Questions on a nanobody against a MerR-type domain

The target is an HTH merR-type domain-containing protein from Lactiplantibacillus; proteins of the MerR family are typically transcription regulators that bind DNA.
Target sequence: MGDSTQKKQGISAVQAAMKLGIKAVTLRKYSLIVEKELNDKLKFRNKINKNRVYTASDITRFSRSITLTKSGFALSDALKISFNPGFGEKNDQQRILHLEDQIRQLTDRIIKLENIENSRTQHWWKR
The binder is a nanobody (VHH) of 124 residues, numbered here sequentially along the chain.
Starting binder sequence: QVQLQESGGGLVQAGGSLRLSCAASGRIDDIFLDGWFRQAPGKEREFVATVDVAVGFTVYADFVKGRFTLSRDNAKNMVYLQMNSLKPEDTAVYYCGAFTFPGEDDAGPIEVYWGQGTQVTVSS

Predicted complex (target, then binder):
Amino acid sequence: MGDSTQKKQGISAVQAAMKLGIKAVTLRKYSLIVEKELNDKLKFRNKINKNRVYTASDITRFSRSITLTKSGFALSDALKISFNPGFGEKNDQQRILHLEDQIRQLTDRIIKLENIENSRTQHWWKR
Amino acid sequence: QVQLQESGGGLVQAGGSLRLSCAASGRIDDIFLDGWFRQAPGKEREFVATVDVAVGFTVYADFVKGRFTLSRDNAKNMVYLQMNSLKPEDTAVYYCGAFTFPGEDDAGPIEVYWGQGTQVTVSS
């Protein structure tokens, strides 16, 4: 079931803070910084009722911000980096290398499974 | 997993220059951000300079003030920090850091890898 509408539904500030392992007041502080940096006061709000709402993408970007802060970034820089368009996207070369590595790993697993299956089948057949 | 190896640290007089190098190996295709951090005695680790691997977006800490230049050789997975006009307050252990996504959907937490560190000492 593809569910593109789930990305638009989002969750409450309390639920988002729980998923992020931070207090709701901390998430509000982070949200205000991002809204100011993006000049988008409705970034984390339902456009109709104006209640706080956070999408899965928002949660991921806040989680990245928390990691960056623990690594030594100032909070405002961590948030700017994490909410920058294109942040974390792999370029074509990196995506190709990643896919090639995955293909190698899967191919190795298939070969191992085929060797096990062939060994069992061949023994049975010869006997 | 990613392994990082720093080199290029040392003792230098104030006003001098050093070039730090970081080689990444292992599952390097998942690195989306890497760069340099430092930790002086009795202080918390602080970021120095980082680059987004895909688009080349570079961020420098305010204290750098144009004295340091970060560059990346994507083909070799090398990250360099050219440090010029060094000051005694730049004395610290400098760490290479790399940040990865664990999966395709980017739903999981960012993983962080550190090198062993290289000492930079700037004498007055």
């Amino acid at each position: 079931m593809g569910d593109s509408t789930q990305k638009k539904q989002g969750i409450s500030a309390v639920q988002a803070a729980m998923k992020l392992g931070i207090k709701a007041v901390t998430l509000r502080k982070y949200s205000l910084i991002v809204e100011k940096e993006l000049n988008d006061k409705l970034k984390f709000r339902n456009k109709i009722n104006k209640n706080r709402v956070y999408t899965a993408s928002d949660i991921t970007r806040f989680s990245r911000s928390i990691t960056l802060t623990k690594s030594g970034f100032a909070l405002s820089d961590a948030l700017k980096i994490s909410f920058n368009p294109g942040f974390g996207e792999k370029n074509d070369q990196q995506r190709i290398l990643h896919l090639e590595d995955q293909i190698r790993q899967l191919t190795d697993r298939i070969i191992k499974l085929e060797n096990i299956e062939n060994s069992r089948t061949q023994h049975w057949w010869k006997r | 997993q990613v392994q990082l190896q720093e080199s290029g640290g040392g003792l230098v007089q104030a006003g001098g220059s050093l070039r730090l190098s970081c080689a990444a190996s292992g599952r390097i295709d998942d690195i989306f951000l890497d760069g340099w951090f430092r930790q002086a005695p009795g202080k918390e680790r602080e970021f120095v300079a980082t680059v987004d691997v895909a688009v080349g977006f570079t961020v420098y800490a305010d204290f750098v003030k144009g004295r340091f230049t970060l560059s990346r050789d994507n083909a070799k997975n090398m990250v360099y920090l050219q440090m010029n006009s060094l000051k005694p307050e730049d004395t610290a252990v400098y760490y290479c850091g790399a940040f990865t996504f664990p999966g395709e959907d980017d739903a999981g937490p960012i993983e962080v890898y550190w090198g062993q560190g290289t000492q930079v000492t700037v004498s007055s």

The site on the target combines helix residues with the loops between them. Leu68, Phe73, Ile81 and Phe87 offer greasy surface; Arg64, Lys80, Lys90, Glu89 and Asp101 bring charge; Gln94 and His98 are polar. Structures and binding changes alike come from computation, and no experiment has confirmed them. Each mutant is compared with the template, meaning the best design so far.

1. Say whether isoleucine in place of Phe101, in the binder's CDR3, hurts or helps its binding to the target.

Prediction: Helps. The starting design has no pose the modelling can trust, so Phe101's old contacts are unknown. In the mutant, Ile101 packs against the target's Arg64. A smaller, aliphatic side chain may suit this spot better than an aromatic ring, but without an earlier pose that stays a guess. The edit joins the template.

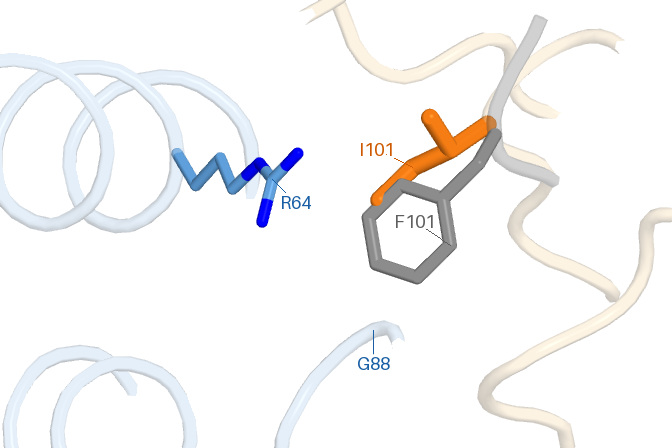
Isoleucine in place of Phe101, with the old side chain in gray, the new one in orange and target residues Arg64 and Gly88 in blue. Here and below, any dashes link polar atoms that lie close in one sampled model; only those that persist from model to model count as bonds in the text.

2. Could you give me your best estimate of whether isoleucine in place of Asp52 (CDR2) together with aspartate in place of Gly103 (CDR3) strengthens, weakens or preserves binding to the target?

Prediction: Strengthens, by this estimate. Asp52 only grazes the target's Phe87 and its glycine neighbours, whereas Ile52 packs on Ile81, Asn84 and Phe87. Asp103 finds no steady partner, and Gly103 had only a glancing touch on Lys90. Elsewhere the binder's Ile28, Val55 and Ile110 gain packing, while the backbone of Ile31 loses its hydrogen bond to Gln94. Greasy Ile52 plausibly suits this surface better than a charge, though the two edits are not separated. Both enter the template.

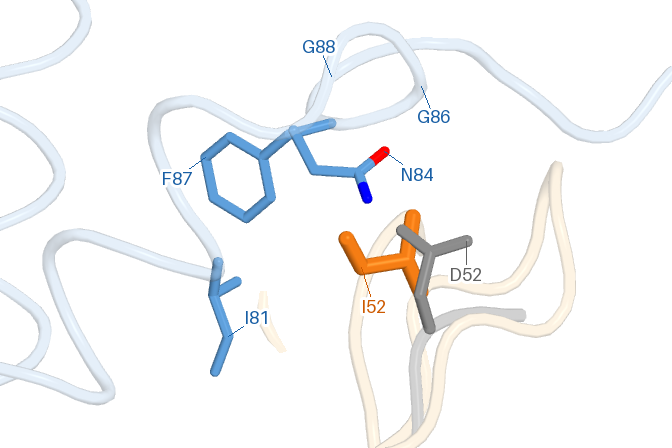
Isoleucine in place of Asp52, shown with target residues Ile81, Asn84, Gly86, Phe87 and Gly88.

3. Give a verdict on leucine in place of Ile101 in CDR3: tighter, looser, or same binding?

Prediction: Same, or close to it. Leu101 packs on the target's Arg64 just as Ile101 does, and the binder's Ala54 loses its packing on Asn91. The two side chains are alike in size and greasiness, which probably explains the small effect. The template keeps Ile101.

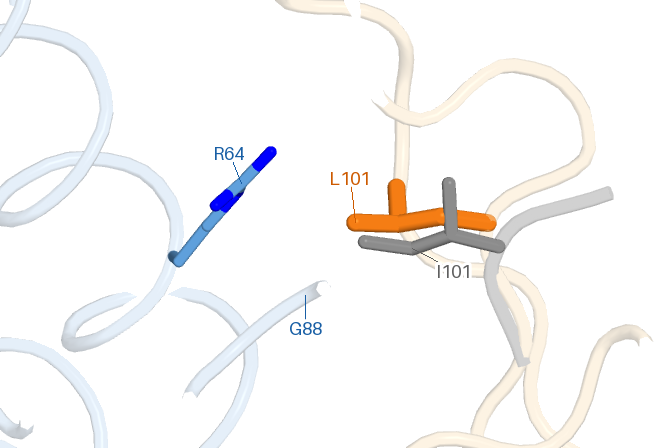
Leucine in place of Ile101, shown with target residues Arg64 and Gly88.

4. Say whether threonine in place of Ile52 together with isoleucine in place of Val55, both in CDR2, hurts or helps binding to the target.

Prediction: Hurts, and by a wide margin. Ile52 packs on Ile81, Asn84 and Phe87; Thr52 merely brushes Phe87. Ile55 still packs on Gly86, as Val55 does. New polar contacts to Lys90, a hydrogen bond from the backbone of Ile101 and a salt bridge from Asp103, do not make up the difference. The lost greasy packing at 52 is the likelier cause, but the pair is tried only together. The template is unchanged.

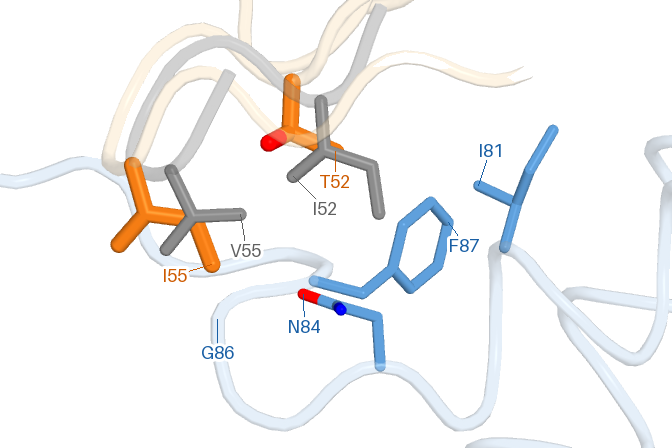
Threonine in place of Ile52 and isoleucine in place of Val55, shown with target residues Ile81, Asn84, Gly86 and Phe87.

5. Could you give me your best estimate of whether alanine in place of Leu33, in CDR1, strengthens, weakens or preserves binding to the target?

Prediction: Weakens, by this estimate. Leu33 packs on the target's Ile81 and Phe87, while Ala33 reaches only Phe87. The binder's Thr50, Ile52 and Ile101 each pick up a contact, but Ile110 lets go of Phe87. Alanine is probably too small to cover this greasy patch. Leu33 stays in the template.

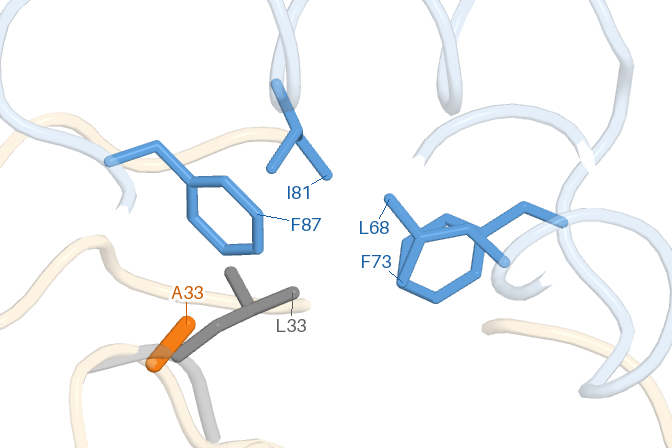
Alanine in place of Leu33, shown with target residues Leu68, Phe73, Ile81 and Phe87.

6. Give a verdict on tyrosine in place of Ile52 in CDR2: tighter, looser, or same binding?

Prediction: Looser, by a large step. On paper Tyr52 does well: it packs on Ile81 and Asn84, and its side chain hydrogen-bonds to the backbone of Ile81. It gives up Phe87, however, and the binder's Ile28, Val55 and Phe57 lose their packing on His98, Gly86 and Lys80. Ile101 and Gly108 gain contacts in exchange. The bulkier ring may disturb the packing around it, though the contacts alone do not account for so large a drop. The template keeps Ile52.

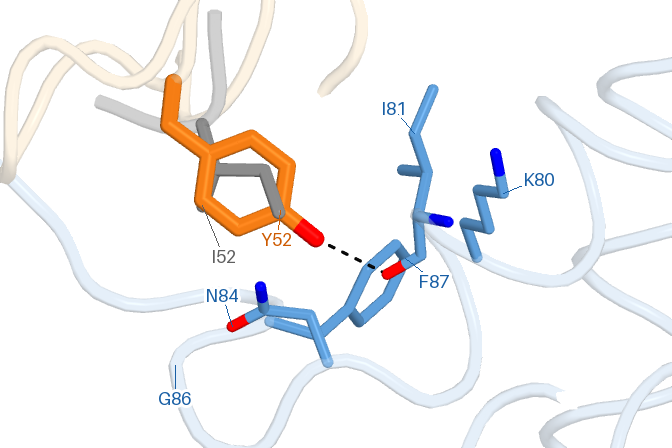
Tyrosine in place of Ile52, shown with target residues Lys80, Ile81, Asn84, Gly86 and Phe87.

7. Say whether aspartate in place of Phe32, in CDR1, hurts or helps binding to the target.

Prediction: Helps. Phe32 packs on the target's Phe87 and Gly88. Asp32 trades that for a salt bridge with Lys90, and Ile101 now packs on Phe87. The binder's Ile28, Ala54 and Phe57 each lose a contact. Engaging the positive charge of Lys90 plausibly outweighs the lost aromatic packing. Asp32 joins the template.

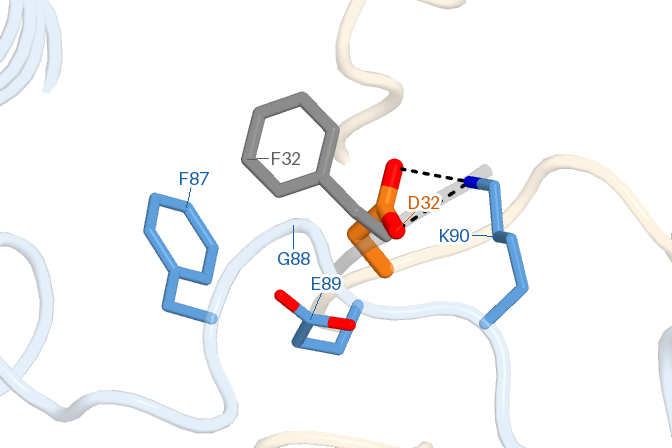
Aspartate in place of Phe32, shown with target residues Phe87, Gly88, Glu89 and Lys90.

8. Could you give me your best estimate of whether glutamate in place of Ile110, in CDR3, strengthens, weakens or preserves binding to the target?

Prediction: Weakens, by this estimate. Ile110 packs on Arg64, Thr67, Leu68 and Phe87; Glu110 keeps only Thr67. Asp103 gains packing on Lys90, which does not rescue the mutant. A charged side chain is likely a poor match for the greasy surface of Leu68 and Phe87. The template holds on to Ile110.

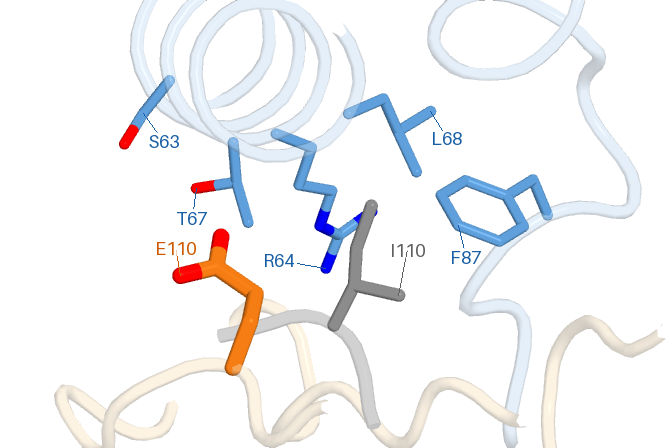
Glutamate in place of Ile110, shown with target residues Ser63, Arg64, Thr67, Leu68 and Phe87.

9. Give a verdict on glycine in place of Asp29 (CDR1) together with glycine in place of Pro109 (CDR3): tighter, looser, or same binding?

Prediction: Tighter. Neither Asp29 nor Pro109 has a steady contact with the target. Gly29 lightly touches Lys90, Gln94, Leu97 and His98, while Gly109 still touches nothing steadily. Nearby, the backbone of Ile31 hydrogen-bonds to Gln94, and Ala54 packs on Glu89 and Lys90. Glycine's small size may let the loops settle closer, but the edits are not separated, so neither can claim the gain. Both enter the template.

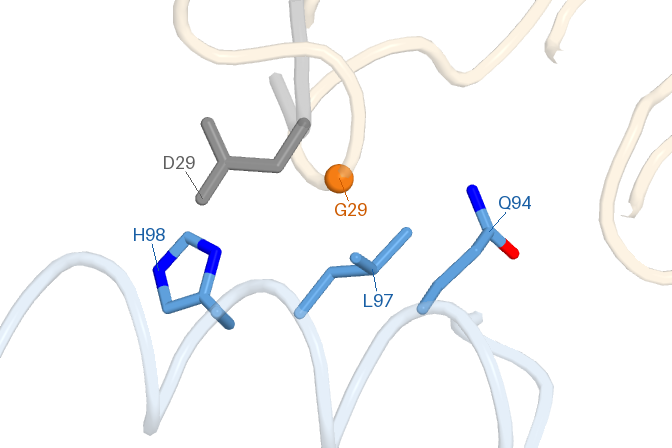
Glycine in place of Asp29, shown with target residues Gln94, Leu97 and His98.

10. Say whether valine in place of Ile28, in CDR1, hurts or helps binding to the target.

Prediction: Neither, to any clear degree. Ile28 packs on the target's Leu97, and the shorter Val28 just skims it. That the loss costs so little suggests this contact contributes little. The template keeps Ile28.

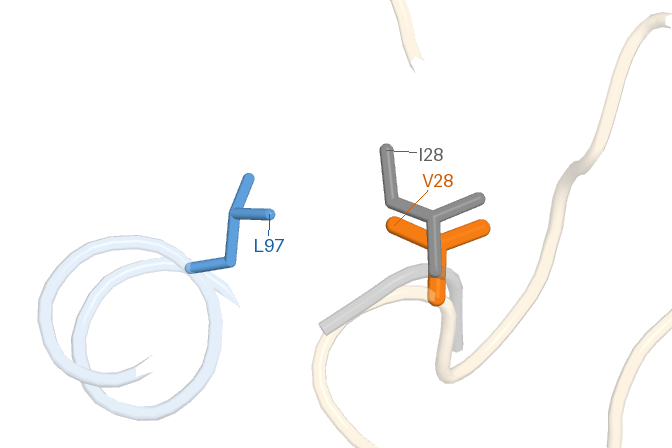
Valine in place of Ile28, shown with target residue Leu97.

11. Could you give me your best estimate of whether serine in place of Gly29, in CDR1, strengthens, weakens or preserves binding to the target?

Prediction: Preserves it, more or less, by this estimate. Gly29 makes only light touches, whereas Ser29 packs on Gln94 and hydrogen-bonds to it through its backbone. Those added contacts bring no clear predicted gain, and the contacts do not show why. Gly29 remains in the template.

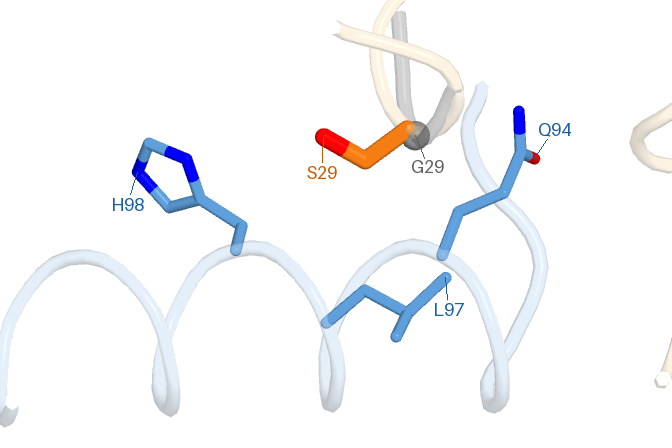
Serine in place of Gly29, shown with target residues Gln94, Leu97 and His98.

12. Give a verdict on serine in place of Arg27 together with threonine in place of Asp30, both in CDR1: tighter, looser, or same binding?

Prediction: Same, approximately. Arg27 forms a salt bridge with the target's Asp101, and Asp30 a hydrogen bond to His98. Ser27 and Thr30 leave only faint touches in their place. Losing both polar links at so little cost suggests that they add little to the predicted binding. Neither edit is carried forward.

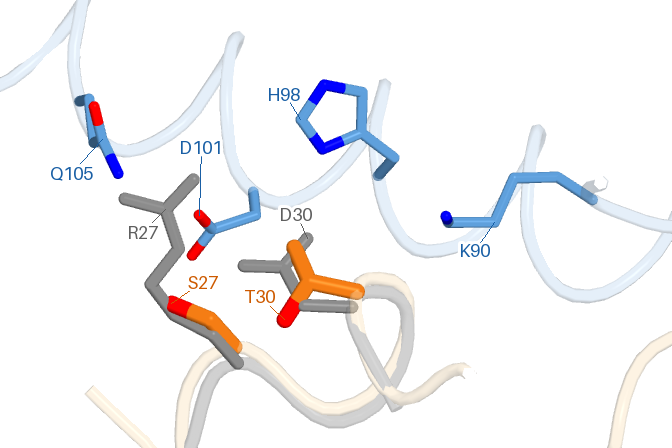
Serine in place of Arg27 and threonine in place of Asp30, shown with target residues Lys90, His98, Asp101 and Gln105.

13. Say whether tyrosine in place of Asp32, in CDR1, hurts or helps binding to the target.

Prediction: Neither, as far as the modelling can tell. Asp32 packs on Phe87 and forms a salt bridge with Lys90. Tyr32 packs on Phe87, Gly88, Glu89 and Lys90, and the binder's Asp30 takes over the salt bridge with Lys90. Ile101 loses its packing on Arg64. Broad aromatic packing probably offsets the charge lost at 32, with Lys90 engaged either way. The template keeps Asp32.

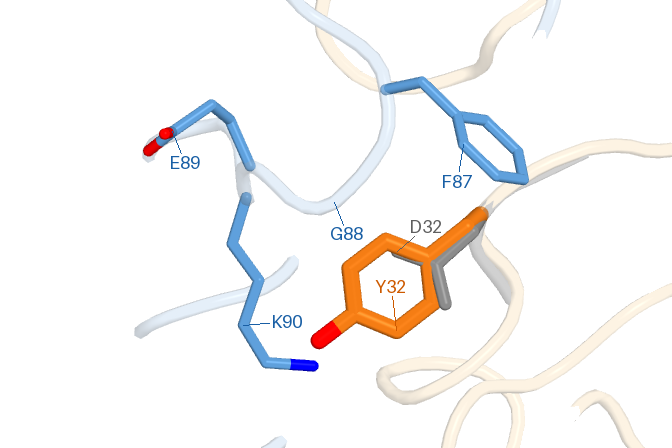
Tyrosine in place of Asp32, shown with target residues Phe87, Gly88, Glu89 and Lys90.

14. Could you give me your best estimate of whether arginine in place of Ile28, in CDR1, strengthens, weakens or preserves binding to the target?

Prediction: Preserves it, near enough, by this estimate. Arg28 packs on Leu97 as Ile28 does, and the backbone of the binder's Asn74 loses its hydrogen bond to Gln93. The long arginine side chain can apparently stand in for isoleucine here, its charge making no clear difference. Ile28 stays.

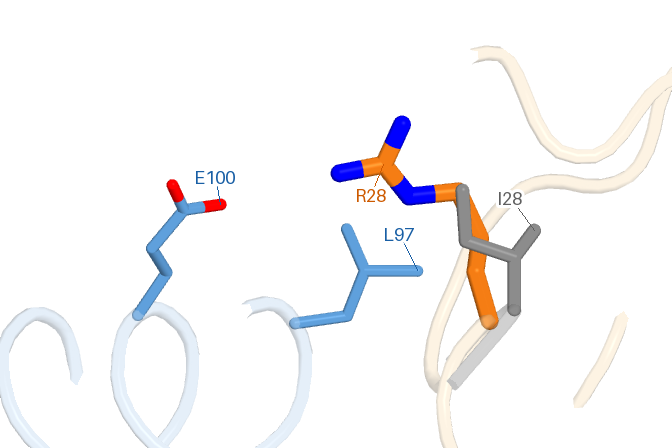
Arginine in place of Ile28, shown with target residues Leu97 and Glu100.

15. Give a verdict on valine in place of Ile52 (CDR2) together with tyrosine in place of Asp103 (CDR3): tighter, looser, or same binding?

Prediction: Same, within a narrow range. Val52 keeps Phe87 but loses Ile81 and Asn84. Tyr103, where Asp103 had no steady contact, packs on Lys90 and His98, and its side chain hydrogen-bonds to the backbone of Gln94. The new contacts may balance the lost ones, but the pair cannot show what each edit does alone. The template stands.

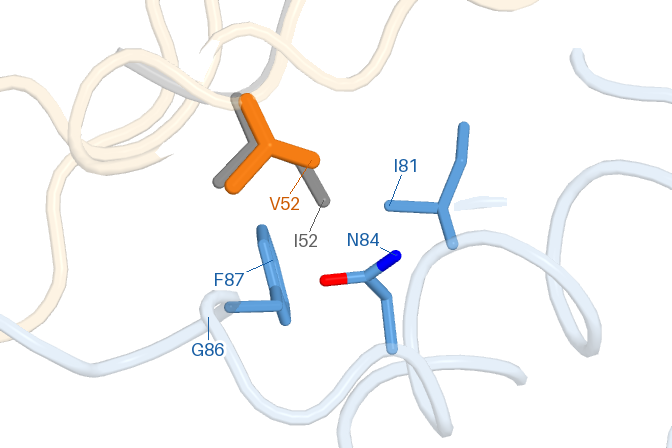
Valine in place of Ile52, shown with target residues Ile81, Asn84, Gly86 and Phe87.

The best design overall is therefore the template from question 9, carrying Gly29, Asp32, Ile52, Ile101, Asp103 and Gly109. It is predicted to bind far better than the starting design, and its modelled pose is a confident one.
Final binder sequence: QVQLQESGGGLVQAGGSLRLSCAASGRIGDIDLDGWFRQAPGKEREFVATVIVAVGFTVYADFVKGRFTLSRDNAKNMVYLQMNSLKPEDTAVYYCGAFTIPDEDDAGGIEVYWGQGTQVTVSS

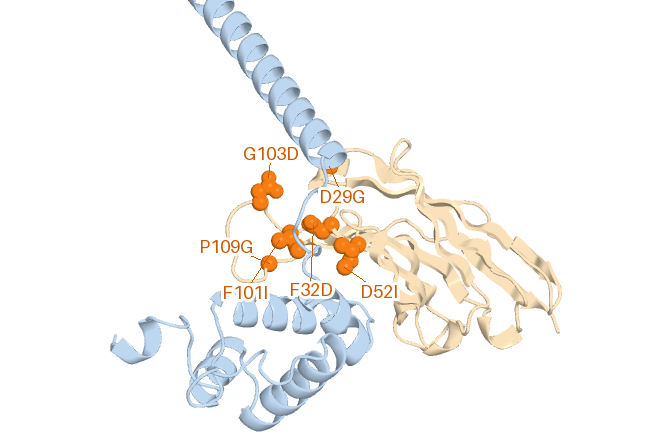
The whole final complex, with the target in pale blue, the binder in pale orange and the side chains that differ from the start as orange spheres.

What does this target want from a binder? Above all, the predictions favor greasy side chains over its greasy centre. Leu33 covers Phe73, Ile81 and Phe87, and trimming it to alanine costs predicted binding. Ile110 covers Leu68 and Phe87, and glutamate there is unfavorable. Phe47 and Phe99 also pack on Phe73, though neither is varied here.

Position 52 looks the most sensitive. Isoleucine suits it, and tyrosine is strongly disfavored. Threonine also fares badly and valine about evenly, but each of those is tried only alongside a second edit. At 101, isoleucine is favored over phenylalanine, and leucine does about as well.

At 32, a side chain that engages Lys90 seems to be what counts: aspartate is favored over phenylalanine, and tyrosine matches aspartate. The outer edge of CDR1 is forgiving. Position 28 accepts isoleucine, valine or arginine, position 29 accepts glycine or serine, and the polar links from Arg27 and Asp30 can go together at little predicted cost. The roles of 55, 103 and 109 remain open, since their edits are never tested alone.

The predictions thus favor keeping the greasy core well filled, avoiding charge at 110 and tyrosine at 52, and not counting on extra polar contacts at the rim to make up for lost packing.